# Designing a minibinder against an Actinomycetes head decoration protein

Target, head decoration protein from Actinomycetes (possibly a single domain): MSPIADNLSNTAENRALDWLMGNATTAPTTPLKVALVTANGSDTTAGTEVTGGSYARKNMTVAAATNGATSNSADLSWTGMPAATVVGVEVWDNAGTPVRLWYGALTTPRTVAAGDELKIVAGSLSFSLA

Starting minibinder: SSSRRYSFSMELRVRPGASPEAAAELRREAERGAKLLRKLLRRQKSEARARELVEYFRELMERRAREGKVPPHDLDLKLS

Co-folded model of the target and the binder:
Amino acid sequence: MSPIADNLSNTAENRALDWLMGNATTAPTTPLKVALVTANGSDTTAGTEVTGGSYARKNMTVAAATNGATSNSADLSWTGMPAATVVGVEVWDNAGTPVRLWYGALTTPRTVAAGDELKIVAGSLSFSLA
Amino acid sequence: SSSRRYSFSMELRVRPGASPEAAAELRREAERGAKLLRKLLRRQKSEARARELVEYFRELMERRAREGKVPPHDLDLKLS
Repeated sequence: MSPIADNLSNTAENRALDWLMGNATTAPTTPLKVALVTANGSDTTAGTEVTGGSYARKNMTVAAATNGATSNSADLSWTGMPAATVVGVEVWDNAGTPVRLWYGALTTPRTVAAGDELKIVAGSLSFSLA
Repeated sequence: SSSRRYSFSMELRVRPGASPEAAAELRREAERGAKLLRKLLRRQKSEARARELVEYFRELMERRAREGKVPPHDLDLKLS
């Protein structure tokens, strides 16, 4: 039931190959940030991000990867949400022009009313290359 | 979701003149990259992007040969 950001963007795929094969690569600029979307994107195109209320992307920290997987190491909490139905998440880096690295649909969309909190507890946003 | 999963076959031939040690290291490097490439290909939703990834890997290996980091070689990759 946890959200899963199990898709890499095309940029992230190329960078992973570059890194593993010993080519120069651009590391993600930290802190990584999680965005909420009301329509999911694709490998090439970002989804439709939530706007309004007190919504903003949230900084994320991740656990050290084990067996090709990791997850958020702290809670992610959006208070003061606009009314929205959130269908997915995206992970962006913190570059001057941010780069989308991961995206994924929620298994169950979350509908919130204006002023609500949406929380992703530590360990529940998963990332895997298994 | 798509019912098609992409994979590839790899044939690596080291050109004459490489030491056994250099040839072995080239093979380890290619196998390491191939492992990640197989994981990425299983996630692809389009043949065009799958072909692009396979070509990207081939180009990485060629660049490493041009930079002298691995021996000259021929690398045949076929998407399946």

All structures and binding effects here are computed rather than measured, and the predictions may be mistaken.

1. In the p.Arg43Met variant, the binder's predicted hold on the target is essentially unchanged. Arg43, in the binder's first helix, hydrogen-bonds to the backbone of target Asp6 and Ser128 and rests against Leu129. Methionine gives up those bonds but lies against Asn7, Leu8 and Leu129. Nearby, binder Lys39 loses its bond to the Leu129 backbone, while binder Arg42 reaches target Ala130. The new packing may offset the lost bonds, and the starting design remains the baseline.

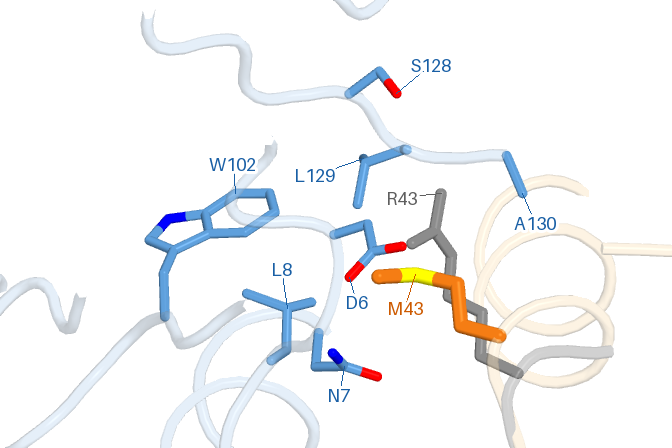
The p.Arg43Met site, with the old side chain in gray, the new one in orange and target residues, including Asp6, Asn7, Leu8, Ser128 and Leu129, in blue. The close-ups each come from a single predicted structure, whose polar contacts are dashed; the text goes by what most predictions agree on, which may be fewer bonds.

2. The binder is changed by p.Tyr56Trp. What follows for predicted binding is impairment. Tyr56, in the second helix, lies against target Asn14, Leu17 and Asp18 and hydrogen-bonds to Asp18. With tryptophan, the complex cannot be modelled reliably, so the new contacts are unknown. A bulkier ring without the hydroxyl may fit this partly polar spot poorly. Tyrosine stays.

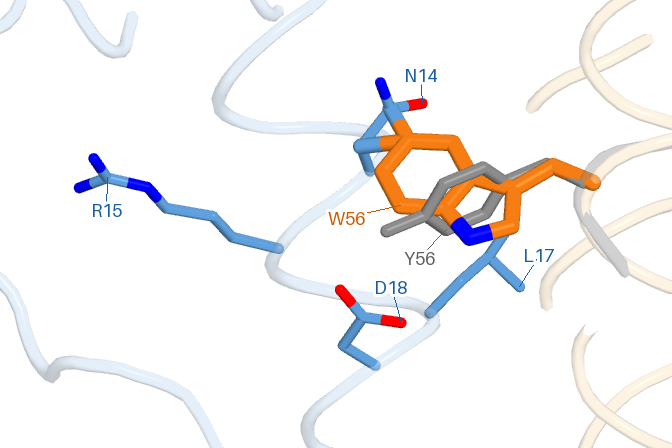
The p.Tyr56Trp substitution beside target Asn14, Leu17 and Asp18.

3. After p.Arg32Lys, the predicted affinity for the target is about the same. Both side chains lean on target Leu20 from the first helix. Each has a long hydrocarbon stem beneath its charge, which is probably all this contact needs. The baseline keeps arginine.

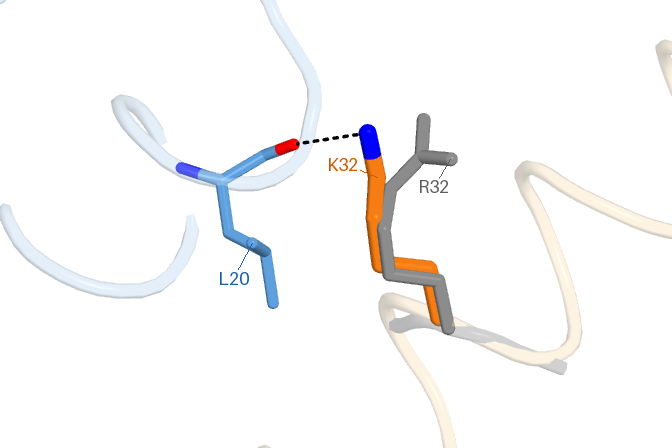
The p.Arg32Lys substitution beside target Leu20.

4. In the p.Leu60Ile variant, the binder's modelled grip on the target is stronger. Leucine at this second-helix position touches target Leu17, Met21 and Asn23. Isoleucine keeps the first two and trades the loop residue Asn23 for Asp18, putting all its contacts on the target helix. It branches closer to the backbone than leucine, a shape that may sit more snugly there. This variant becomes the baseline.

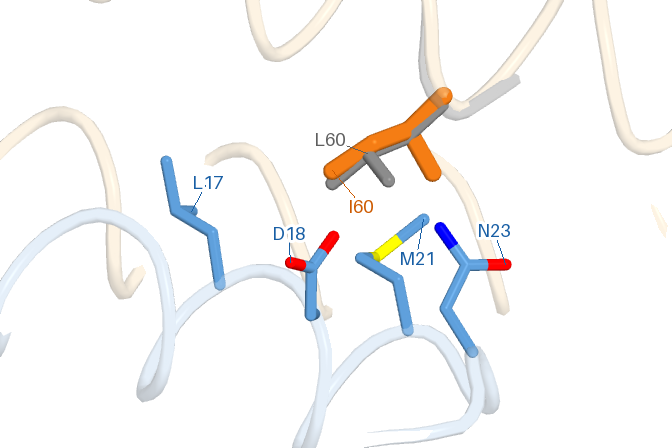
The p.Leu60Ile substitution with target Leu17, Asp18, Met21 and Asn23.

5. The binder is changed by p.Leu36Tyr, and what follows for computed binding is severe impairment. From the first helix, Leu36 nestles against a nonpolar patch made of target Ala16, Leu17 and Leu20. The tyrosine variant yields no trustworthy arrangement of the two proteins. A large ring with a polar tip plausibly suits that patch badly, and leucine is retained.

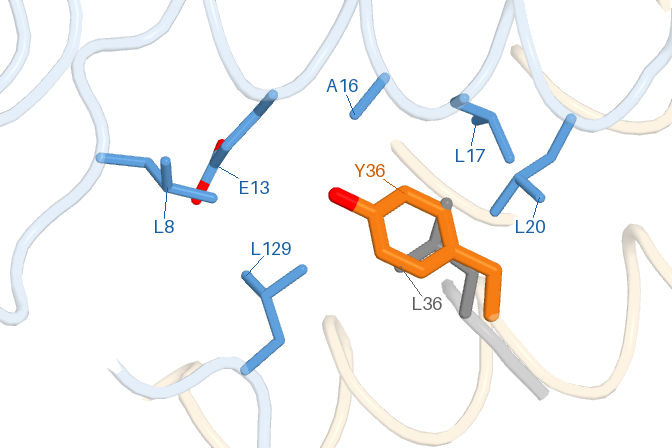
The p.Leu36Tyr substitution among target residues including Ala16, Leu17 and Leu20.

6. After p.Gly33Tyr, the expected affinity is much lower. Gly33, in the first helix, only grazes target Leu17 and Met21, whereas tyrosine presses against Leu20 and Met21. Other contacts appear too: binder Lys39 meets target Leu129, binder Arg43 forms a salt bridge with target Asp6, and binder Arg63 hydrogen-bonds to target Asn23. These gains do not explain the loss. Perhaps glycine leaves room for a close approach that a ring disturbs. Glycine stays.

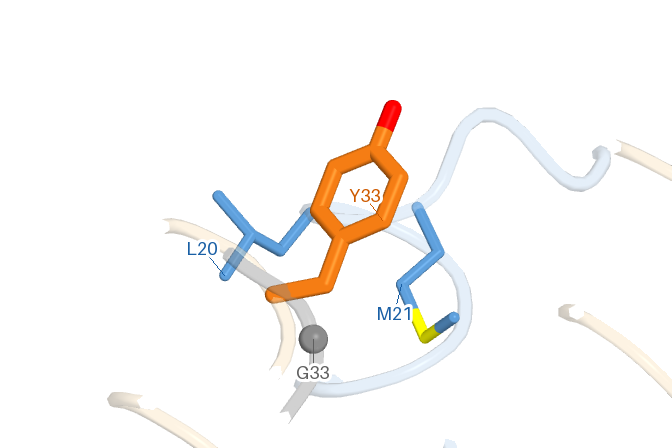
The p.Gly33Tyr substitution next to target Leu20 and Met21.

7. In the p.Phe57His variant, the binder's predicted hold is far weaker. Phe57, in the second helix, sits against target Met21, and with histidine the binder finds no dependable placement. Methionine pairs well with six-membered aromatic rings, so the smaller, more polar imidazole may be a poor partner. The substitution is dropped.

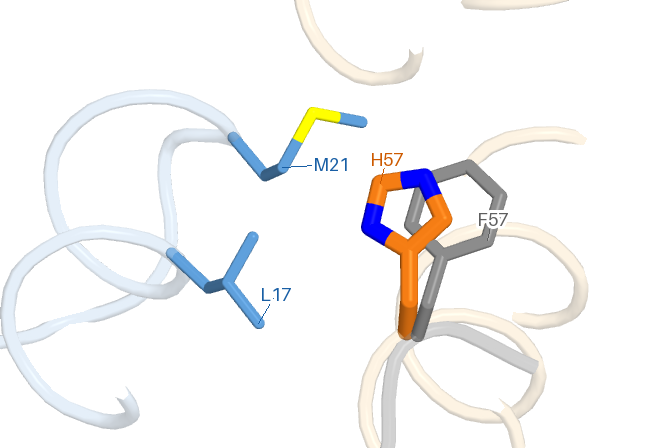
The p.Phe57His substitution near target Leu17 and Met21.

8. The binder is changed by p.Tyr56Arg. The modelled consequence is impaired binding. In the current baseline, Tyr56 touches target Asn14 and Asp18 and hydrogen-bonds to the latter. Arginine keeps the Asn14 contact and forms a salt bridge with Asp18, while binder Lys45 loses its hydrogen bond to target Asn7. Taken with the tryptophan result, this suggests that the site prefers tyrosine's particular pairing of ring size and hydroxyl, so it is kept.

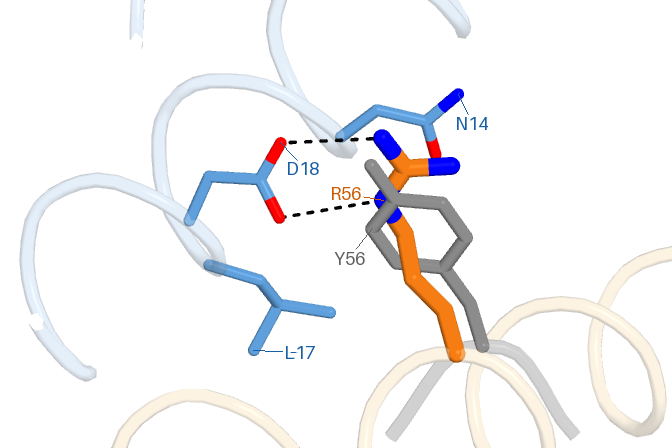
The p.Tyr56Arg substitution with target Asn14, Leu17 and Asp18.

9. After p.Leu40Arg, the computed affinity is far lower. Leu40, in the first helix, lies against target Glu13 and Leu17. Although arginine could in principle pair with the glutamate, no reliable complex emerges. A long, charged side chain may be hard to accommodate where leucine covers Leu17. The baseline is unchanged.

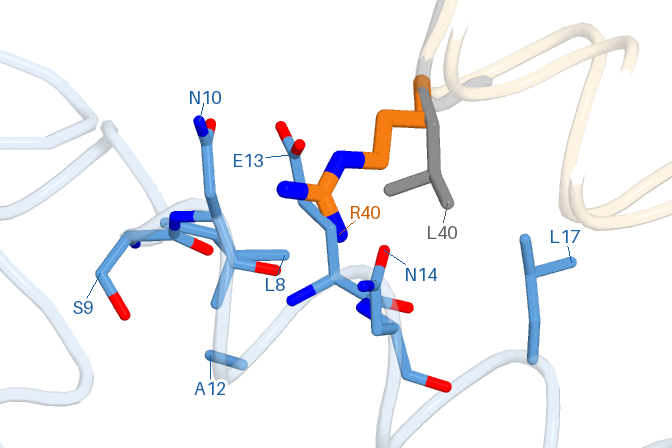
The p.Leu40Arg variant laid onto the earlier design's pose, near target residues including Glu13 and Leu17.

10. In the p.Leu53Lys variant, the binder's predicted hold on the target is much stronger. Leu53, in the second helix, touches only target Glu13. Lysine lies along Glu13 and Leu17, forms a salt bridge with Glu13, and hydrogen-bonds to Asn10 and Asn14. Binder Arg49, meanwhile, gives up its bonds to Asn14 and the Asn10 backbone. Lysine seems to match both sides of this site, offering a hydrocarbon stem to the leucine and a charged tip to the polar cluster. It joins Ile60 in the baseline.

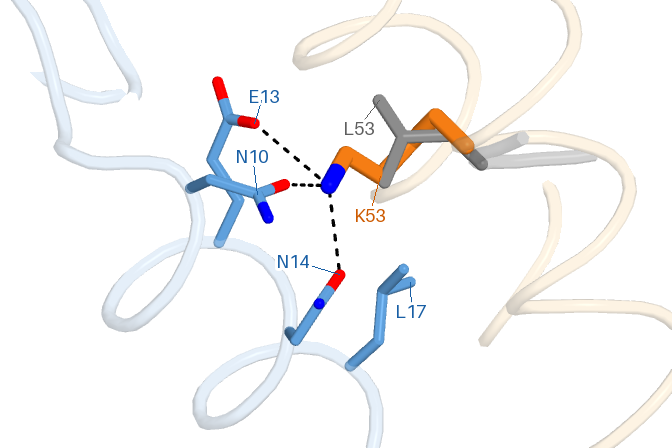
The p.Leu53Lys substitution with target Asn10, Glu13, Asn14 and Leu17.

11. The binder is changed by p.Leu36Phe, and the expected effect on binding is impairment. Phenylalanine reaches the same target residues as leucine, Ala16, Leu17 and Leu20, so the contacts alone give no reason. Since both aromatics lose here, ring bulk is a likely problem, and tyrosine's hydroxyl may add to it. Leucine stays.

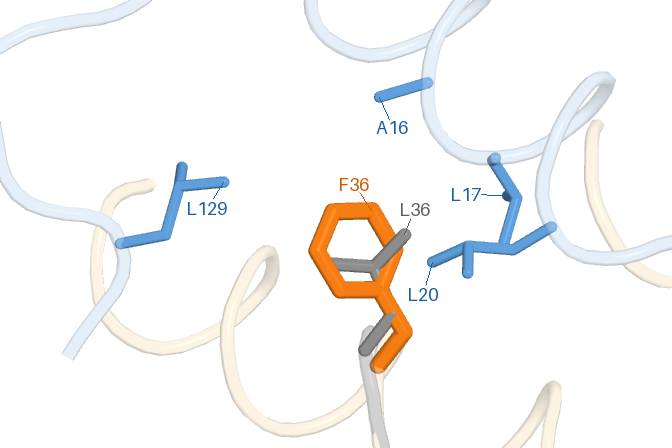
The p.Leu36Phe substitution with target Ala16, Leu17, Leu20 and Leu129.

12. After p.Glu29Met, the predicted affinity for the target is higher. Glu29, in the first helix, hardly reaches target Met21. Methionine settles against it, and binder Met61 also gains contact with Met21 relative to the baseline. Replacing a charge with a flexible nonpolar chain probably completes a hydrophobic cradle around that residue. Met29 is carried forward.

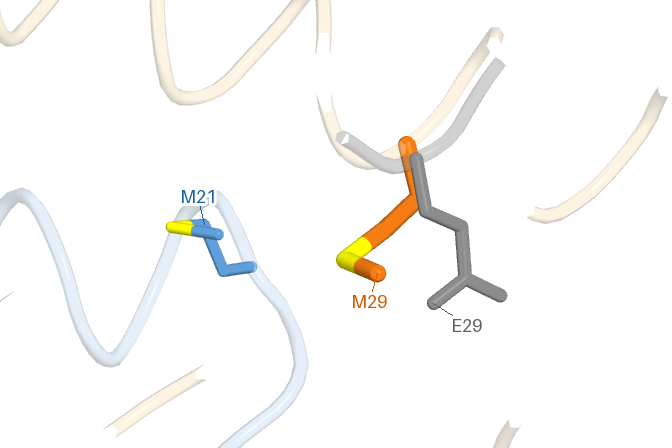
The p.Glu29Met substitution beside target Met21.

13. In the p.Tyr6Phe variant, the binder's modelled hold is about the same. This position lies in a binder loop, and neither ring makes lasting contact with the target, so removing the hydroxyl presumably matters little to the interface. The baseline keeps tyrosine.

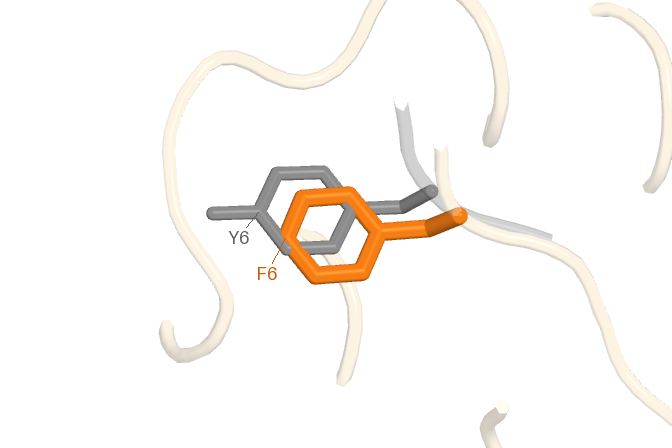
The p.Tyr6Phe substitution, with no target residue close enough to be drawn.

14. The binder is changed by p.Lys45Glu. What follows for predicted binding is no net effect. Lys45, in the loop between the binder's helices, now only brushes target Asn7, while glutamate touches target Ser42. Tolerance of a full charge reversal suggests a peripheral position. Lysine remains.

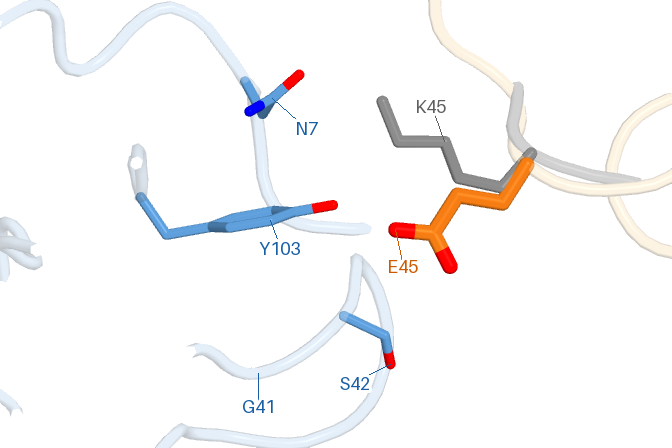
The p.Lys45Glu substitution near target Asn7, Gly41, Ser42 and Tyr103.

15. After p.Arg43Tyr, the computed affinity is lower. Arginine's bonds to the backbone of target Asp6 and Ser128 disappear, along with its Leu129 contact, and tyrosine merely skims Ala130. Methionine also lacked those bonds but found packing in return, which the rigid ring apparently cannot do. Arg43 stays.

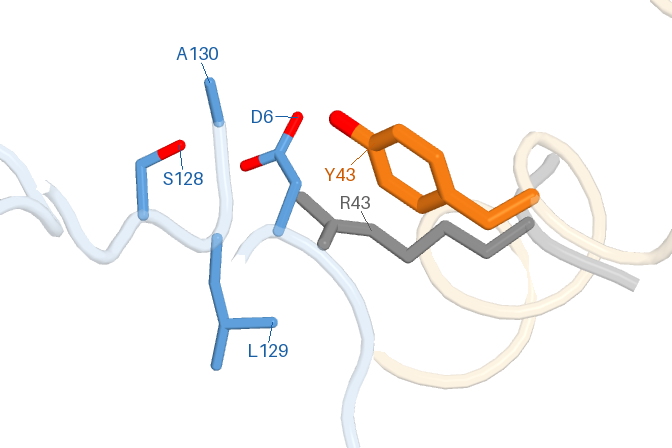
The p.Arg43Tyr substitution with target Asp6, Ser128, Leu129 and Ala130.

16. In the p.Phe57Tyr variant, the binder's expected hold is essentially unchanged. Tyrosine rests against target Met21 just as phenylalanine does. Set beside the histidine result, this suggests that the six-membered ring is what matters and that an added hydroxyl is tolerated. The baseline retains phenylalanine.

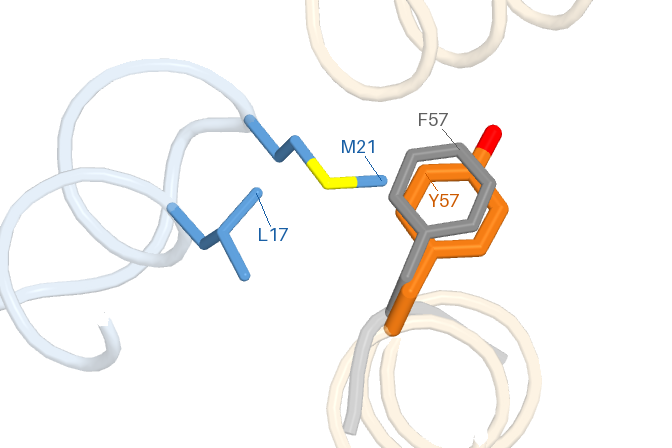
The p.Phe57Tyr substitution near target Leu17 and Met21.

17. The binder is changed by p.Arg64Lys, and predicted binding is impaired. From the second helix, Arg64 lies against target Met21 and Gly22 and hydrogen-bonds to both backbones, where the target helix ends. Lysine keeps the Met21 bond and adds one to Asn23, but loses the Gly22 bond and the packing. Positive charge alone evidently does not reproduce arginine's fit, and arginine is kept.

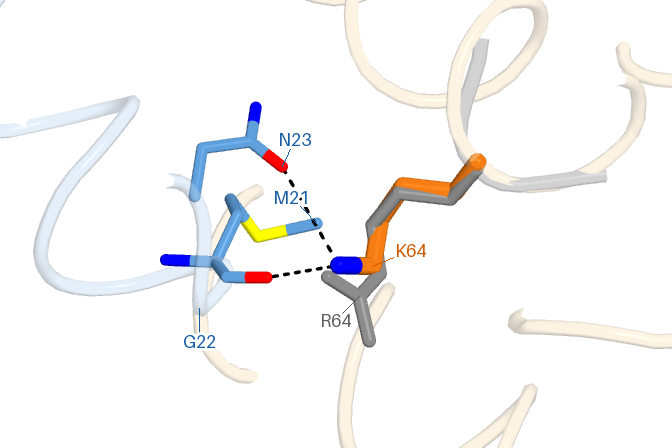
The p.Arg64Lys substitution with target Met21, Gly22 and Asn23.

18. After p.Arg64Leu, the modelled affinity is about the same. Leucine makes neither backbone bond and has only glancing contact with target Met21, Gly22 and Asn23, though binder Ile60 now touches Asn23. Arginine's bonds therefore look dispensable, and their loss cannot by itself account for the lysine result. The contacts leave that difference unresolved. Arg64 remains in the baseline.

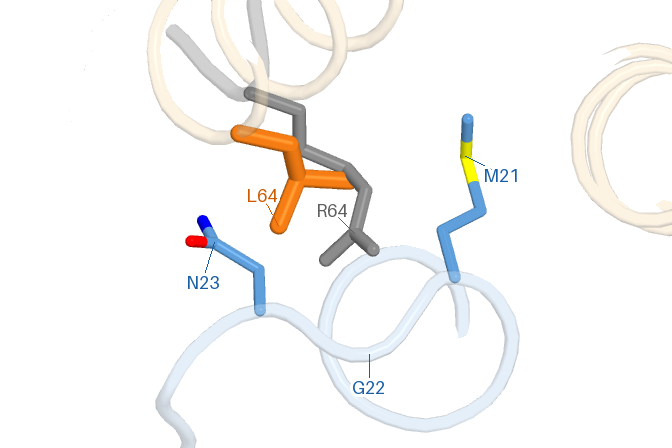
The p.Arg64Leu substitution with target Met21, Gly22 and Asn23.

19. In the p.Ile60Leu variant, the binder's predicted hold on the target is far weaker. This restores the original residue in a design that now carries Met29 and Lys53. Both isomers touch target Leu17, Asp18 and Met21, so the contacts do not explain the drop. Isoleucine is nevertheless favored in both backgrounds, which points to side-chain shape, and it stays.

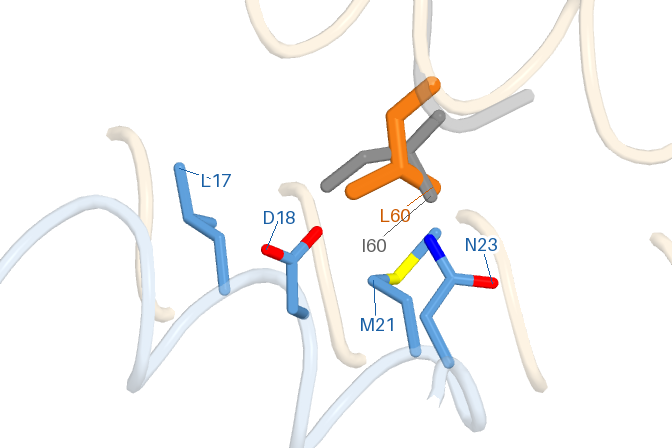
The p.Ile60Leu substitution with target Leu17, Asp18, Met21 and Asn23.

The best design overall is p.Glu29Met/p.Leu53Lys/p.Leu60Ile. It is predicted to bind far better than the starting design, and its interface is modelled with confidence.

Final minibinder: SSSRRYSFSMELRVRPGASPEAAAELRRMAERGAKLLRKLLRRQKSEARAREKVEYFREIMERRAREGKVPPHDLDLKLS

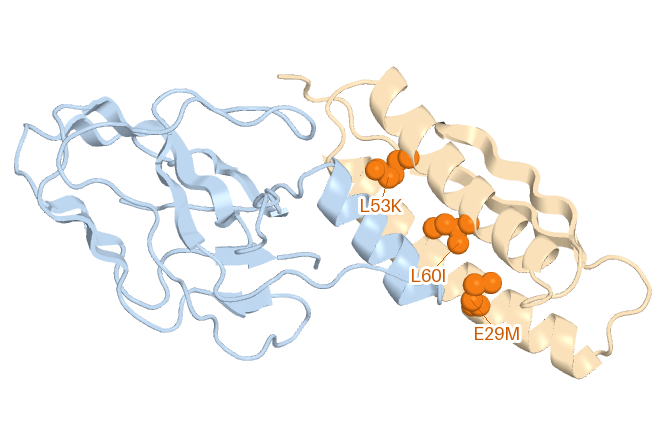
The whole final complex, with the target in pale blue, the binder in pale orange and the side chains that differ from the start as orange spheres.

The predictions favor a binder that matches both characters of the target helix running from Asn10 to Met21. On its nonpolar stretch, Ala16, Leu17, Leu20 and Met21, they favor leucines at binder positions 36 and 40, methionine at 29, phenylalanine or tyrosine at 57, and isoleucine over leucine at 60. On its polar side, they favor lysine at binder position 53 to engage target Asn10, Glu13 and Asn14, and tyrosine at 56 to meet target Asp18.

The edges allow more freedom. Binder position 43 accepts arginine or methionine, 64 arginine or leucine, 32 arginine or lysine, and 45 either charge. The changes to avoid, by these predictions, are aromatic rings at 36, tyrosine at 33 or 43, arginine at 40, histidine at 57, tryptophan or arginine at 56, and lysine at 64. Extra contacts or a new salt bridge do not ensure better predicted binding, and the favored side chains appear to be those that suit the local shape as well as the chemistry.